# Designing a minibinder against a Psittacicella gerlachiana surface protein

The target was a surface protein from Psittacicella gerlachiana, and the sequence used may represent just one of its domains.

Target sequence: MVATFAFTTFNGNLSRWDVSKVTNMSYMFFYAQKFNGYIKKWNVANVTNMEGMFKYALSFNVDIGKWDVSNVTNMKHMFAFAQSFNRNLNKWNVSQVTNMQGTFFYACAFNGNVSTWDVSKVTNMSGMFKKVPTLEVI

The binder was a helical minibinder of 76 residues.

Starting design: MTKEEIKARIEEIISKPVTKEEGKELRKLGFELFDKIEQEAKELGIDDMYEFQKKYNEELKVIRAAFFGPKLVLEL

Predicted structure:
């Protein structure tokens, strides 16, 4: 479901969508400026690619902290410029992620807990917390 | 391609019924145009979203058409 809602003005309820077989959600809500719809209960367990999924999703702040992201390998730019996003992600298993380049680049509101993250397989963290006031120094 | 060339190519494709292959090209062109304006904004020091949207209003409209254009033509 690559870029399915890119540039959408849609802010409806997507809770009935069965995404359980989706493997690629890259750029799904790219520049979806008003989207803050109900996706909290989506089964994302088969997703491997979340690159840019909420890049420029300016209003997005859904509590996705219970998503099973254990198969994700690519989080490049996932929340870049997601300027309202501020949820705890401490329960996310990110141990298979290899790319976190710019994951929170300019995510200026982000102060969620990521202290539990196992980033031992990550090979690119450049710009991960740029302009994130509480995390930039890492 | 320059951002002007990319914009003109998108506008050309959407000016008529869009083929399946042209729909794939539109998505690629949409990403390319966004990359161009994002890079230009970085070079100009524009990191405020209001200023970005104001400066690139024309390009953002074309990019939106590139992502939605193929879906609007499927049933004609």
């Amino acid at each position: 479901m690559v870029a399915t809602f890119a540039f959408t003005t849609f802010n409806g309820n997507l809770s009935r969508w069965d995404v359980s077989k989706v493997t690629n959600m890259s750029y799904m809500f790219f520049y979806a400026q008003k989207f803050n719809g109900y996706i909290k209960k989506w089964n994302v367990a088969n997703v491997t690619n979340m690159e840019g999924m909420f890049k420029y999703a300016l209003s997005f702040n859904v509590d996705i902290g219970k998503w099973d992201v254990s198969n994700v390998t690519n989080m490049k730019h996932m929340f870049a410029f997601a300027q309202s996003f501020n949820r705890n992600l401490n329960k996310w298993n990110v141990s298979q992620v290899t790319n976190m380049q710019g994951t929170f680049f300019y995510a200026c509101a982000f102060n969620g807990n990521v202290s539990t993250w196992d980033v031992s397989k990550v090979t690119n963290m450049s710009g991960m917390f740029k302009k994130v006031p509480t995390l930039e120094v890492i | 391609m320059t951002k002007e060339e990319i914009k003109a190519r998108i506008e050309e494709i959407i000016s008529k019924p869009v083929t399946k292959e042209e729909g794939k090209e539109l998505r690629k062109l949409g990403f390319e145009l966004f990359d161009k304006i994002e890079q230009e904004a970085k070079e100009l020091g524009i990191d405020d979203m209001y200023e970005f949207q104001k400066k690139y209003n024309e390009e953002l409209k074309v990019i939106r058409a590139a992502f939605f254009g193929p879906k609007l033509v499927l049933e004609l």

The site lay in the target's loops. It included a stretch from V2 to T9, containing F7, along with the aromatic residues Y27, F30, Y31, Y56, F81 and Y106. Among these sat the aliphatic L58, the polar Q33 and the positively charged K55. The binder faced the site with its second and third helices and the loop between them.

All structures and binding changes described here were computed by a model assessing predicted interfaces, and none was measured. Each variant was made from the running best, initially the starting design, and compared with it. Mutations always refer to the binder.

## R27K and D47F

The variant with R27K and D47F was predicted to bind much more weakly and was set aside. Binder R27, in helix 2, had hydrogen-bonded to the backbone of target V2, while binder D47, in the loop, had rested against target Y106. The variant could not be placed reliably, so its contacts were unknown. Lysine's shorter reach or the bulk of phenylalanine could have been responsible.

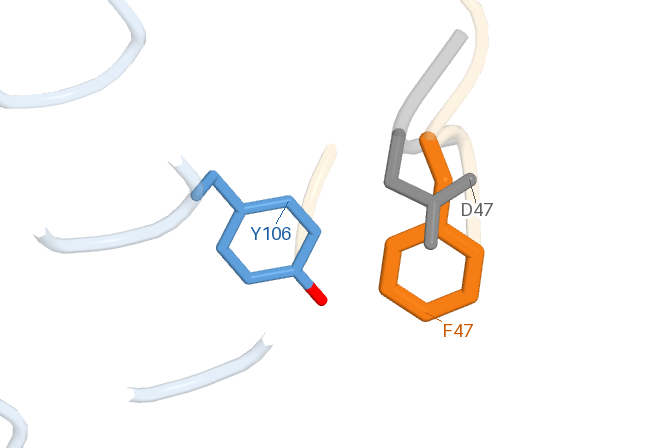
D47F beside target Y106, overlaid on the earlier pose, with the old side chain in gray, the new one in orange and target residues in blue. Each close-up shows one of several predicted models, with close polar atoms joined by dashes; some don't hold up in repeat predictions, and the text doesn't count them.

## F34H

With F34H alone, computed binding fell sharply. Binder F34, in helix 2, had nestled among target F7, F30, Y31 and Y56, and the histidine variant found no dependable binding position. Histidine keeps a flat ring but is smaller and more polar, so it was probably a poor match for these aromatic neighbors. The running best kept F34.

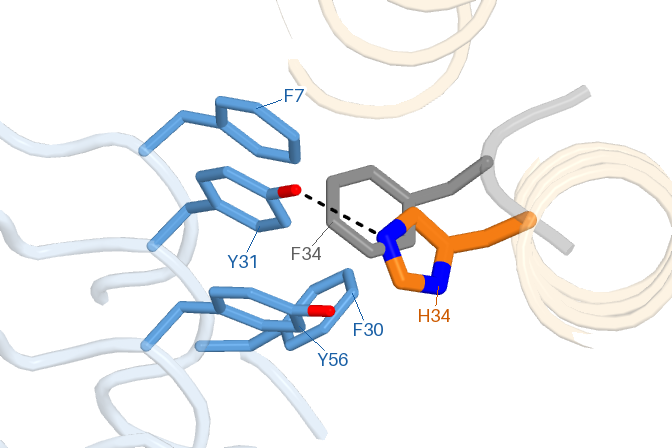
F34H with target F7, F30, Y31 and Y56.

## E38R and M49R

Together, E38R and M49R were expected to hurt binding badly. Binder E38, in helix 2, had formed a salt bridge with target K55 and a hydrogen bond with target Y56. Binder M49, in helix 3, had lain against target Y56, L58 and F81.

No trustworthy complex emerged, and neither mutation was kept. One arginine would face a like charge and the other a largely hydrophobic patch, so either could explain the loss.

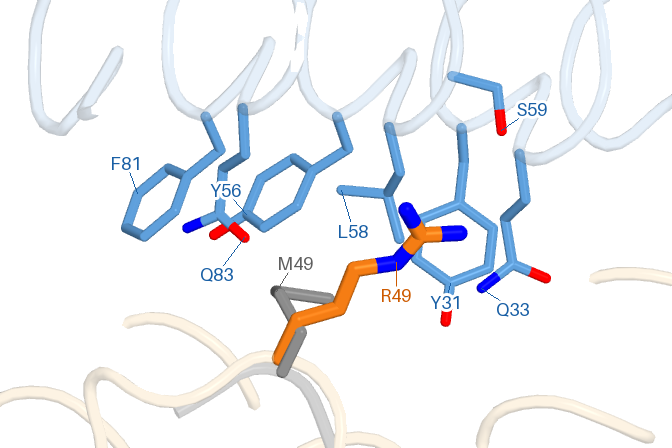
M49R superimposed on the earlier pose, near target Y56, L58 and F81.

## E38Q, L60A and F68Y

Combining E38Q, L60A and F68Y drove computed binding far down, and the variant was dropped. In helix 3, binder L60 had contacted target F7 and Y31, and binder F68 had contacted target F7 and T8. The new arrangement was uncertain. Glutamine removed the charge that paired with target K55, alanine removed most of a hydrophobic side chain, and tyrosine added a hydroxyl. Their effects could not be separated.

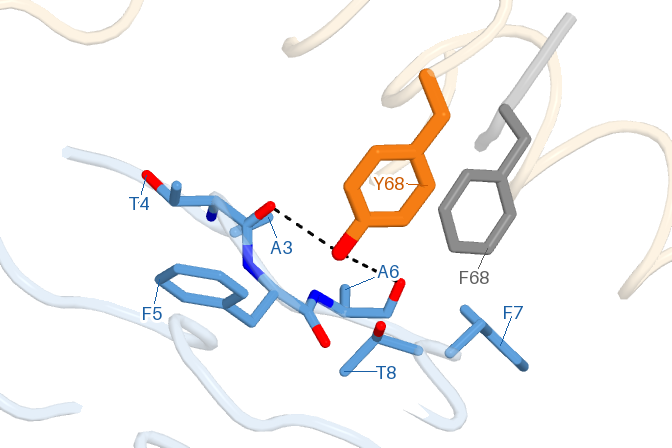
F68Y beside the target stretch from A3 to T8.

## E38R, R64K and F68Y

A variant carrying E38R, R64K and F68Y was predicted to bind far more weakly than the running best, which remained in place. Binder R64, in helix 3, had both leaned on target F7 and hydrogen-bonded to its backbone. Without a reliable pose, it was unclear whether lysine could do either job. The charge reversal opposite target K55 was again a suspect, as was the altered ring at binder position 68.

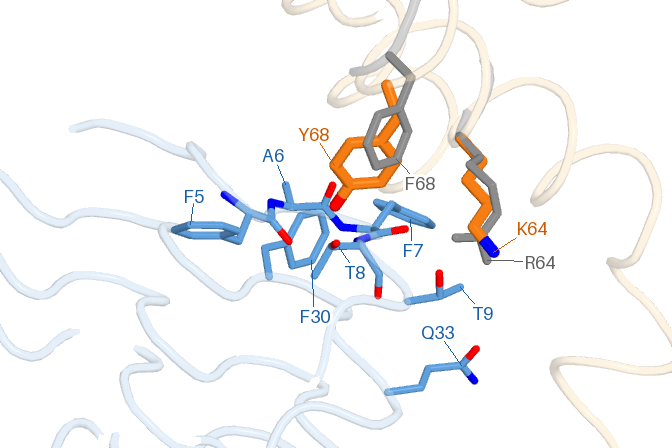
F68Y and R64K mapped onto the earlier pose, near target F5 to T9, F30 and Q33.

## G69A

G69A was predicted to tighten binding, and this variant became the running best. Neither glycine nor alanine at this helix 3 position touched the target consistently, so direct contacts did not explain the gain. Alanine favors a helix more than flexible glycine does, and it may have steadied the segment carrying binder F67 and F68.

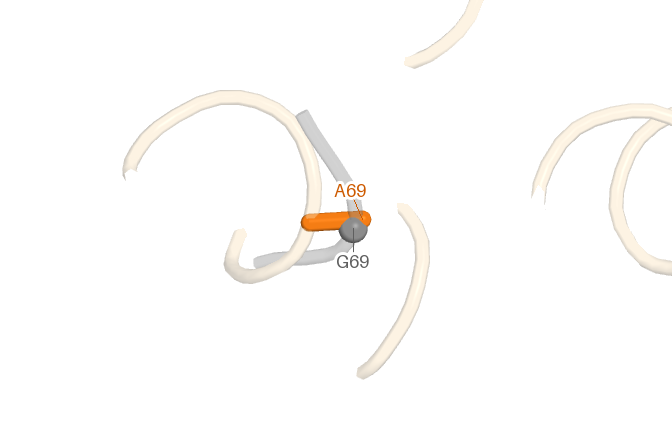
G69A, with no target residue near enough to be drawn.

## F31K and L60I

Computed binding dropped steeply with F31K and L60I, and both were discarded. Binder F31, in helix 2, had sat against target Y27 and F30, while binder L60 had met target F7 and Y31. The variant had no convincing placement. Lysine would bring a charge to an aromatic contact. Isoleucine stays hydrophobic but branches nearer the backbone than leucine, so it too may have disturbed the fit.

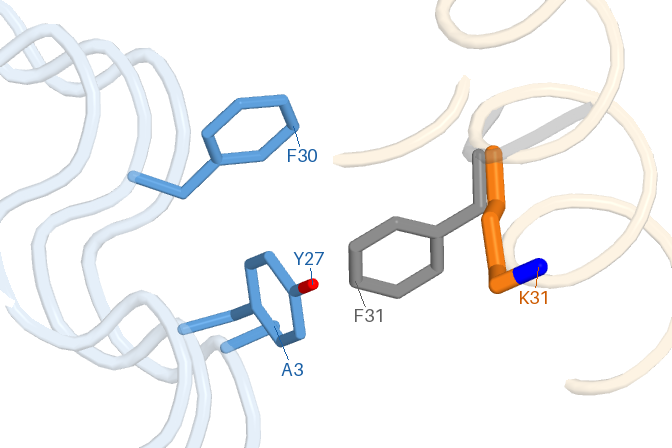
F31K shown in the earlier pose with target A3, Y27 and F30.

## E38N, D47W and L60W

The combination of E38N, D47W and L60W was expected to hurt considerably and was not carried forward. In the running best, binder D47 both touched and hydrogen-bonded to target Y106, and binder E38 rested against target Y56 in addition to making its polar contacts.

The variant's pose was unresolved. Asparagine is too short and uncharged to copy the glutamate's salt bridge, and the tryptophans may have crowded target Y106 or the space beside target F7 and Y31.

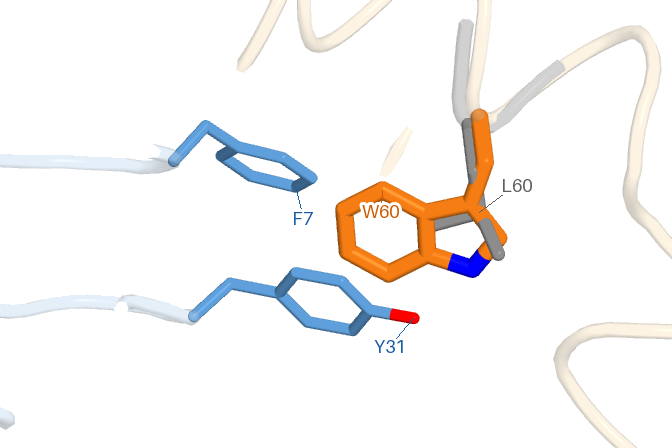
L60W overlaid on the earlier pose beside target F7 and Y31.

## D47N and K71I

With D47N and K71I, the binder was predicted to bind more weakly, so the running best stood. Binder N47 preserved both the contact and the hydrogen bond with target Y106. Binder K71, in helix 3, had hydrogen-bonded to the backbone of target T4, whereas I71 made no lasting contact. That was the visible difference, but position 47 also lost its charge, and the pair did not reveal which change mattered.

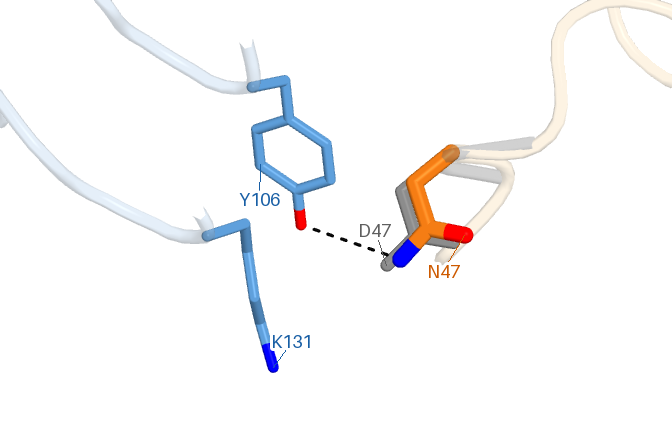
D47N with target Y106 and K131.

## Y50E, V62T and P70A

Computed binding went up with Y50E, V62T and P70A, and all three entered the running best. None of these helix 3 positions made steady contact with the target before or after, leaving the gain unexplained by contacts. Replacing proline may have regularized the helix, and the more polar residues may have suited exposed positions.

Binder K71 also lost its hydrogen bond to target T4. A design could evidently improve without that bond, which made it a less convincing explanation for the preceding result.

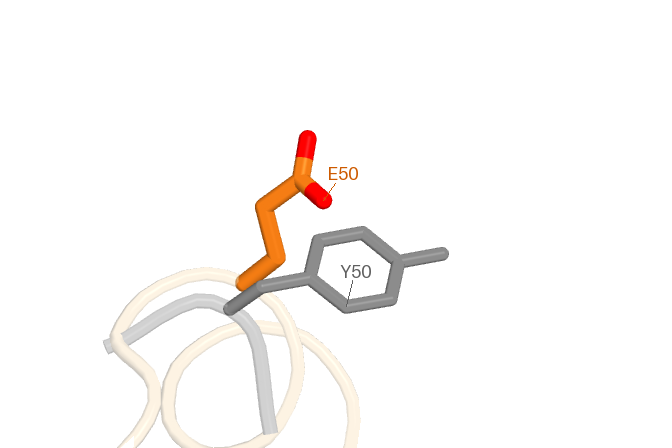
Y50E, which has no target residue close enough to show.

## E38P, I63V and F68W

E38P, I63V and F68W together caused a large fall in computed binding and were left behind. Binder I63, in helix 3, had touched target F7, as had binder F68. No reliable arrangement was found for the variant. Proline would remove the glutamate's bonds to target K55 and Y56 and could distort helix 2. Meanwhile, the smaller valine and larger tryptophan may have spoiled the fit around target F7.

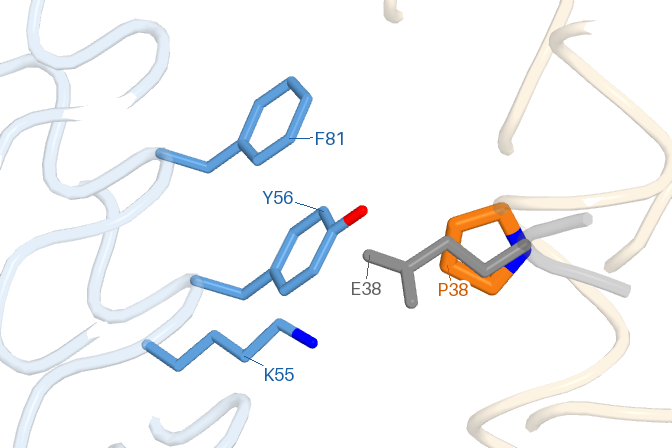
E38P placed in the earlier pose, facing target K55, Y56 and F81.

## E38L

On its own, E38L was predicted to weaken binding greatly, and the glutamate was retained. The variant could not be positioned with confidence. Leucine could in principle lie against target Y56, but it can neither hydrogen-bond to it nor pair with target K55. Because this mutation stood alone, it suggested that the acidic group mattered, consistent with the losses in every earlier variant that replaced binder E38.

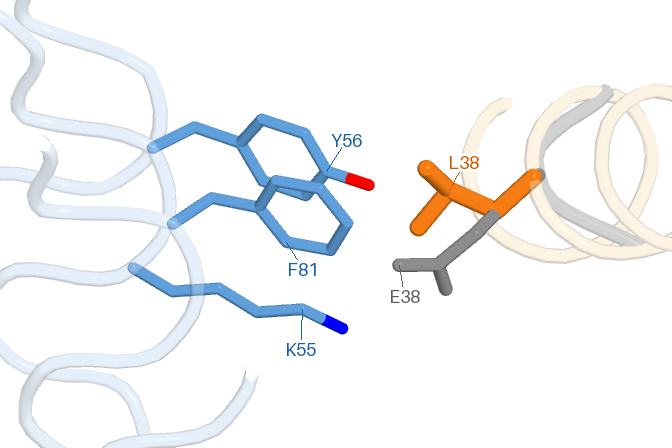
E38L superimposed on the earlier pose with target K55, Y56 and F81.

## F34V

F34V sent computed binding far below that of the running best, which was unchanged. The contacts of binder F34 with target F7, F30, Y31 and Y56 gave way to an uncertain pose. Valine is hydrophobic but small, and it is less comfortable in a helix. Taken with F34H, this suggested that the position needed both size and a nonpolar surface.

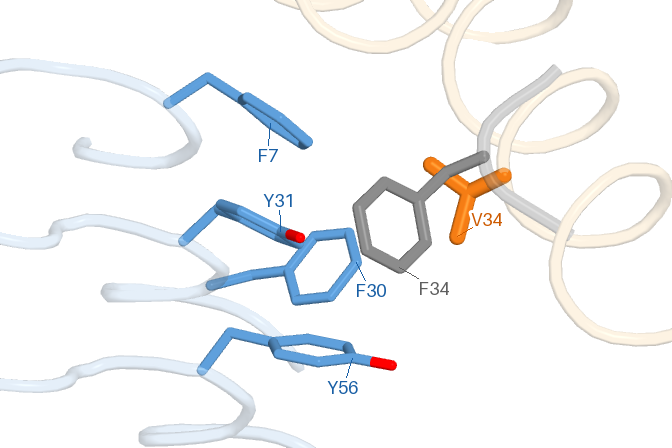
F34V among target F7, F30, Y31 and Y56.

## M49I and K71F

The variant with M49I and K71F was predicted to bind more tightly and took over as the running best. Binder I49 met target Y56 and L58, just as methionine had. Binder K71 had only grazed target T4 and F5, whereas F71 settled against target T4. Binder E75 also gained contact with that threonine, while binder E38 no longer lay against target Y56 and binder F67 lost touch with target A3.

The phenyl ring may have covered target T4 better, and isoleucine may have offered a less flexible hydrophobic contact. Neither could be credited alone.

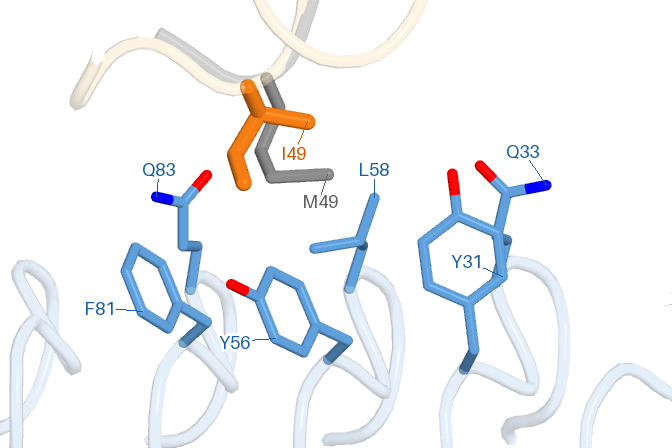
M49I near target Y31, Y56, L58 and F81.

## F34Y, E38Q and F71Y

Introducing F34Y, E38Q and F71Y was expected to hurt binding severely, and none was adopted. The modelled complex was too uncertain to read. Tyrosine added a hydroxyl where binder F34 had sat among the target's aromatic rings, and another where binder F71 had met target T4. Since glutamine also removed the charge facing target K55, the result said little about either tyrosine individually.

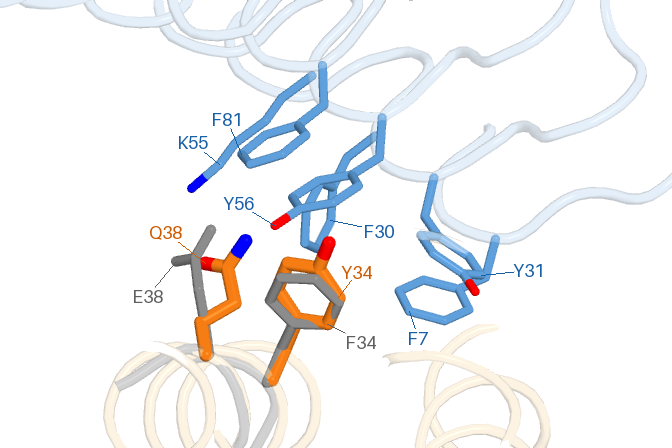
F34Y and E38Q mapped onto the earlier pose with target F7, F30, Y31, K55 and Y56.

## N57D and R64K

N57D and R64K left computed binding essentially unchanged, and the running best was kept. Binder position 57, in helix 3, had no steady target contact with either residue. By this stage binder R64 simply rested against target F7, without its original backbone hydrogen bond, and lysine did the same. The hydrocarbon stretch common to both side chains probably sufficed, making R64K a less likely cause of the earlier loss alongside E38R and F68Y.

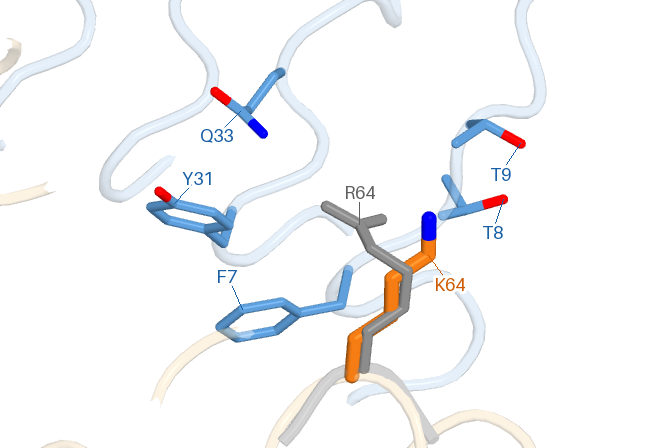
R64K with target F7, T8, T9, Y31 and Q33.

## I49E, R64S and F67Q

With I49E, R64S and F67Q, predicted binding was far weaker, and the variant went no further. Binder F67, in helix 3, had contacted target A6, F7 and F30. Binder I49 had covered target Y56 and L58, and binder R64 had flanked target F7. No credible pose remained. Each mutation traded nonpolar surface for a polar or charged group, plausibly leaving the target's hydrophobic side chains poorly covered.

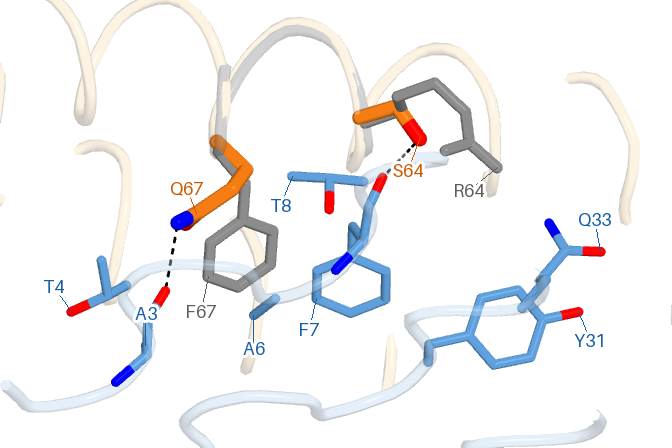
F67Q and R64S near target A3, T4, A6, F7, T8, Y31 and Q33.

## L60E and F67Y

Computed binding went down with L60E and F67Y, so neither was retained. Binder E60 still touched target F7 and Y31 and added a hydrogen bond to Y31, but binder Q53 lost its own bond to that tyrosine. Binder Y67 kept the contacts with target A6 and F7 while losing the one with target F30.

One hydrogen bond had thus replaced another. Placing a charge among aromatic rings, losing the target F30 contact, or both may have accounted for the decline.

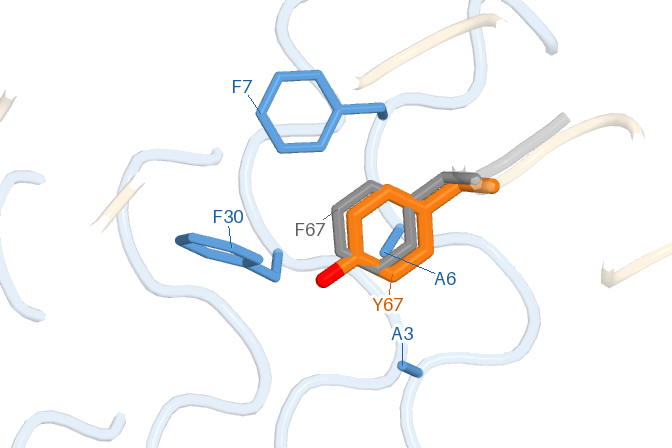
F67Y with target A3, A6, F7 and F30.

## F31W, L60Y and F67G

F31W, L60Y and F67G were together predicted to make binding much weaker, and the running best stayed as it was. Binder F31 had fitted against target A3, Y27 and F30, but the variant had no dependable pose. Larger rings there and at binder position 60 may have caused crowding. Glycine removed the ring that had met target A6, F7 and F30, and it may also have loosened helix 3.

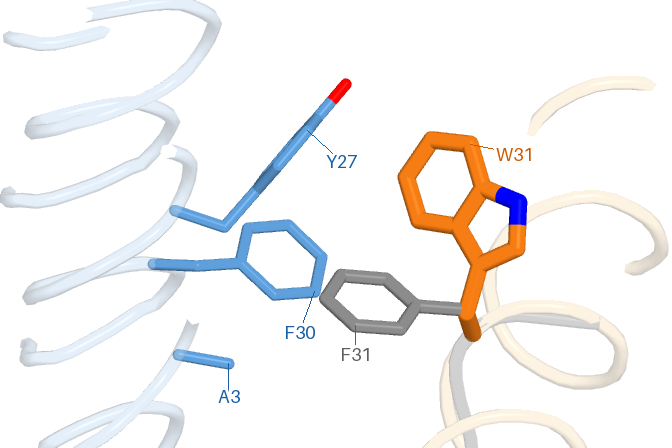
F31W overlaid on the earlier pose beside target A3, Y27 and F30.

## The final design

The best design overall carried M49I, Y50E, V62T, G69A, P70A and K71F. It was predicted to bind far more tightly than the starting design, with a confidently modelled interface.

Final design: MTKEEIKARIEEIISKPVTKEEGKELRKLGFELFDKIEQEAKELGIDDIEEFQKKYNEELKTIRAAFFAAFLVLEL

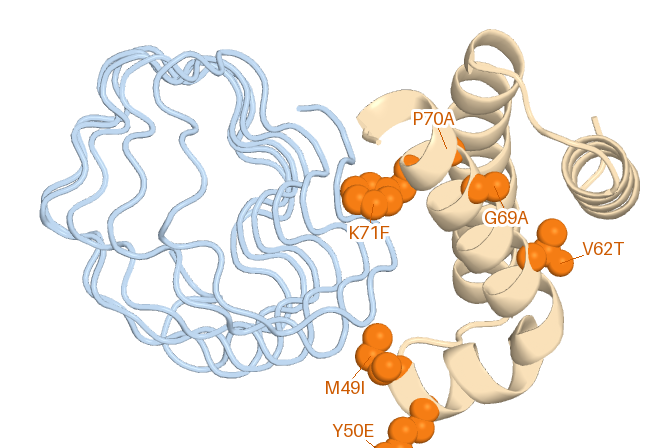
The whole final complex, with the target in pale blue, the binder in pale orange and side chains that differ from the start as orange spheres.

## What this target wants from a binder

The predictions favored hydrophobic coverage of the target's aromatic loops, with a well-placed acid alongside. The clearest preferences, supported by single mutations, were phenylalanine at binder position 34, among target F7, F30, Y31 and Y56, and glutamate at binder position 38, bonding to target K55 and Y56.

Evidence elsewhere came from combined mutations or modelled contacts. It favored binder F31 and F67 around target F30, binder L60 and I63 against target F7, and a long side chain such as arginine or lysine at binder position 64. The best design also had binder I49 against target Y56 and L58, and binder F71 and E75 against target T4. Hydrogen bonds joined binder D47 to target Y106 and binder Q53 to target Y31 and Q33. Away from the contacts, helix-friendly alanine was favored at binder position 69 and was part of a favorable combination at position 70.

The predictions argued against replacing binder E38 or making binder F34 smaller or more polar. More tentatively, they disfavored charges at binder positions 31, 49 and 60, and large changes in side-chain size around target F7 and F30.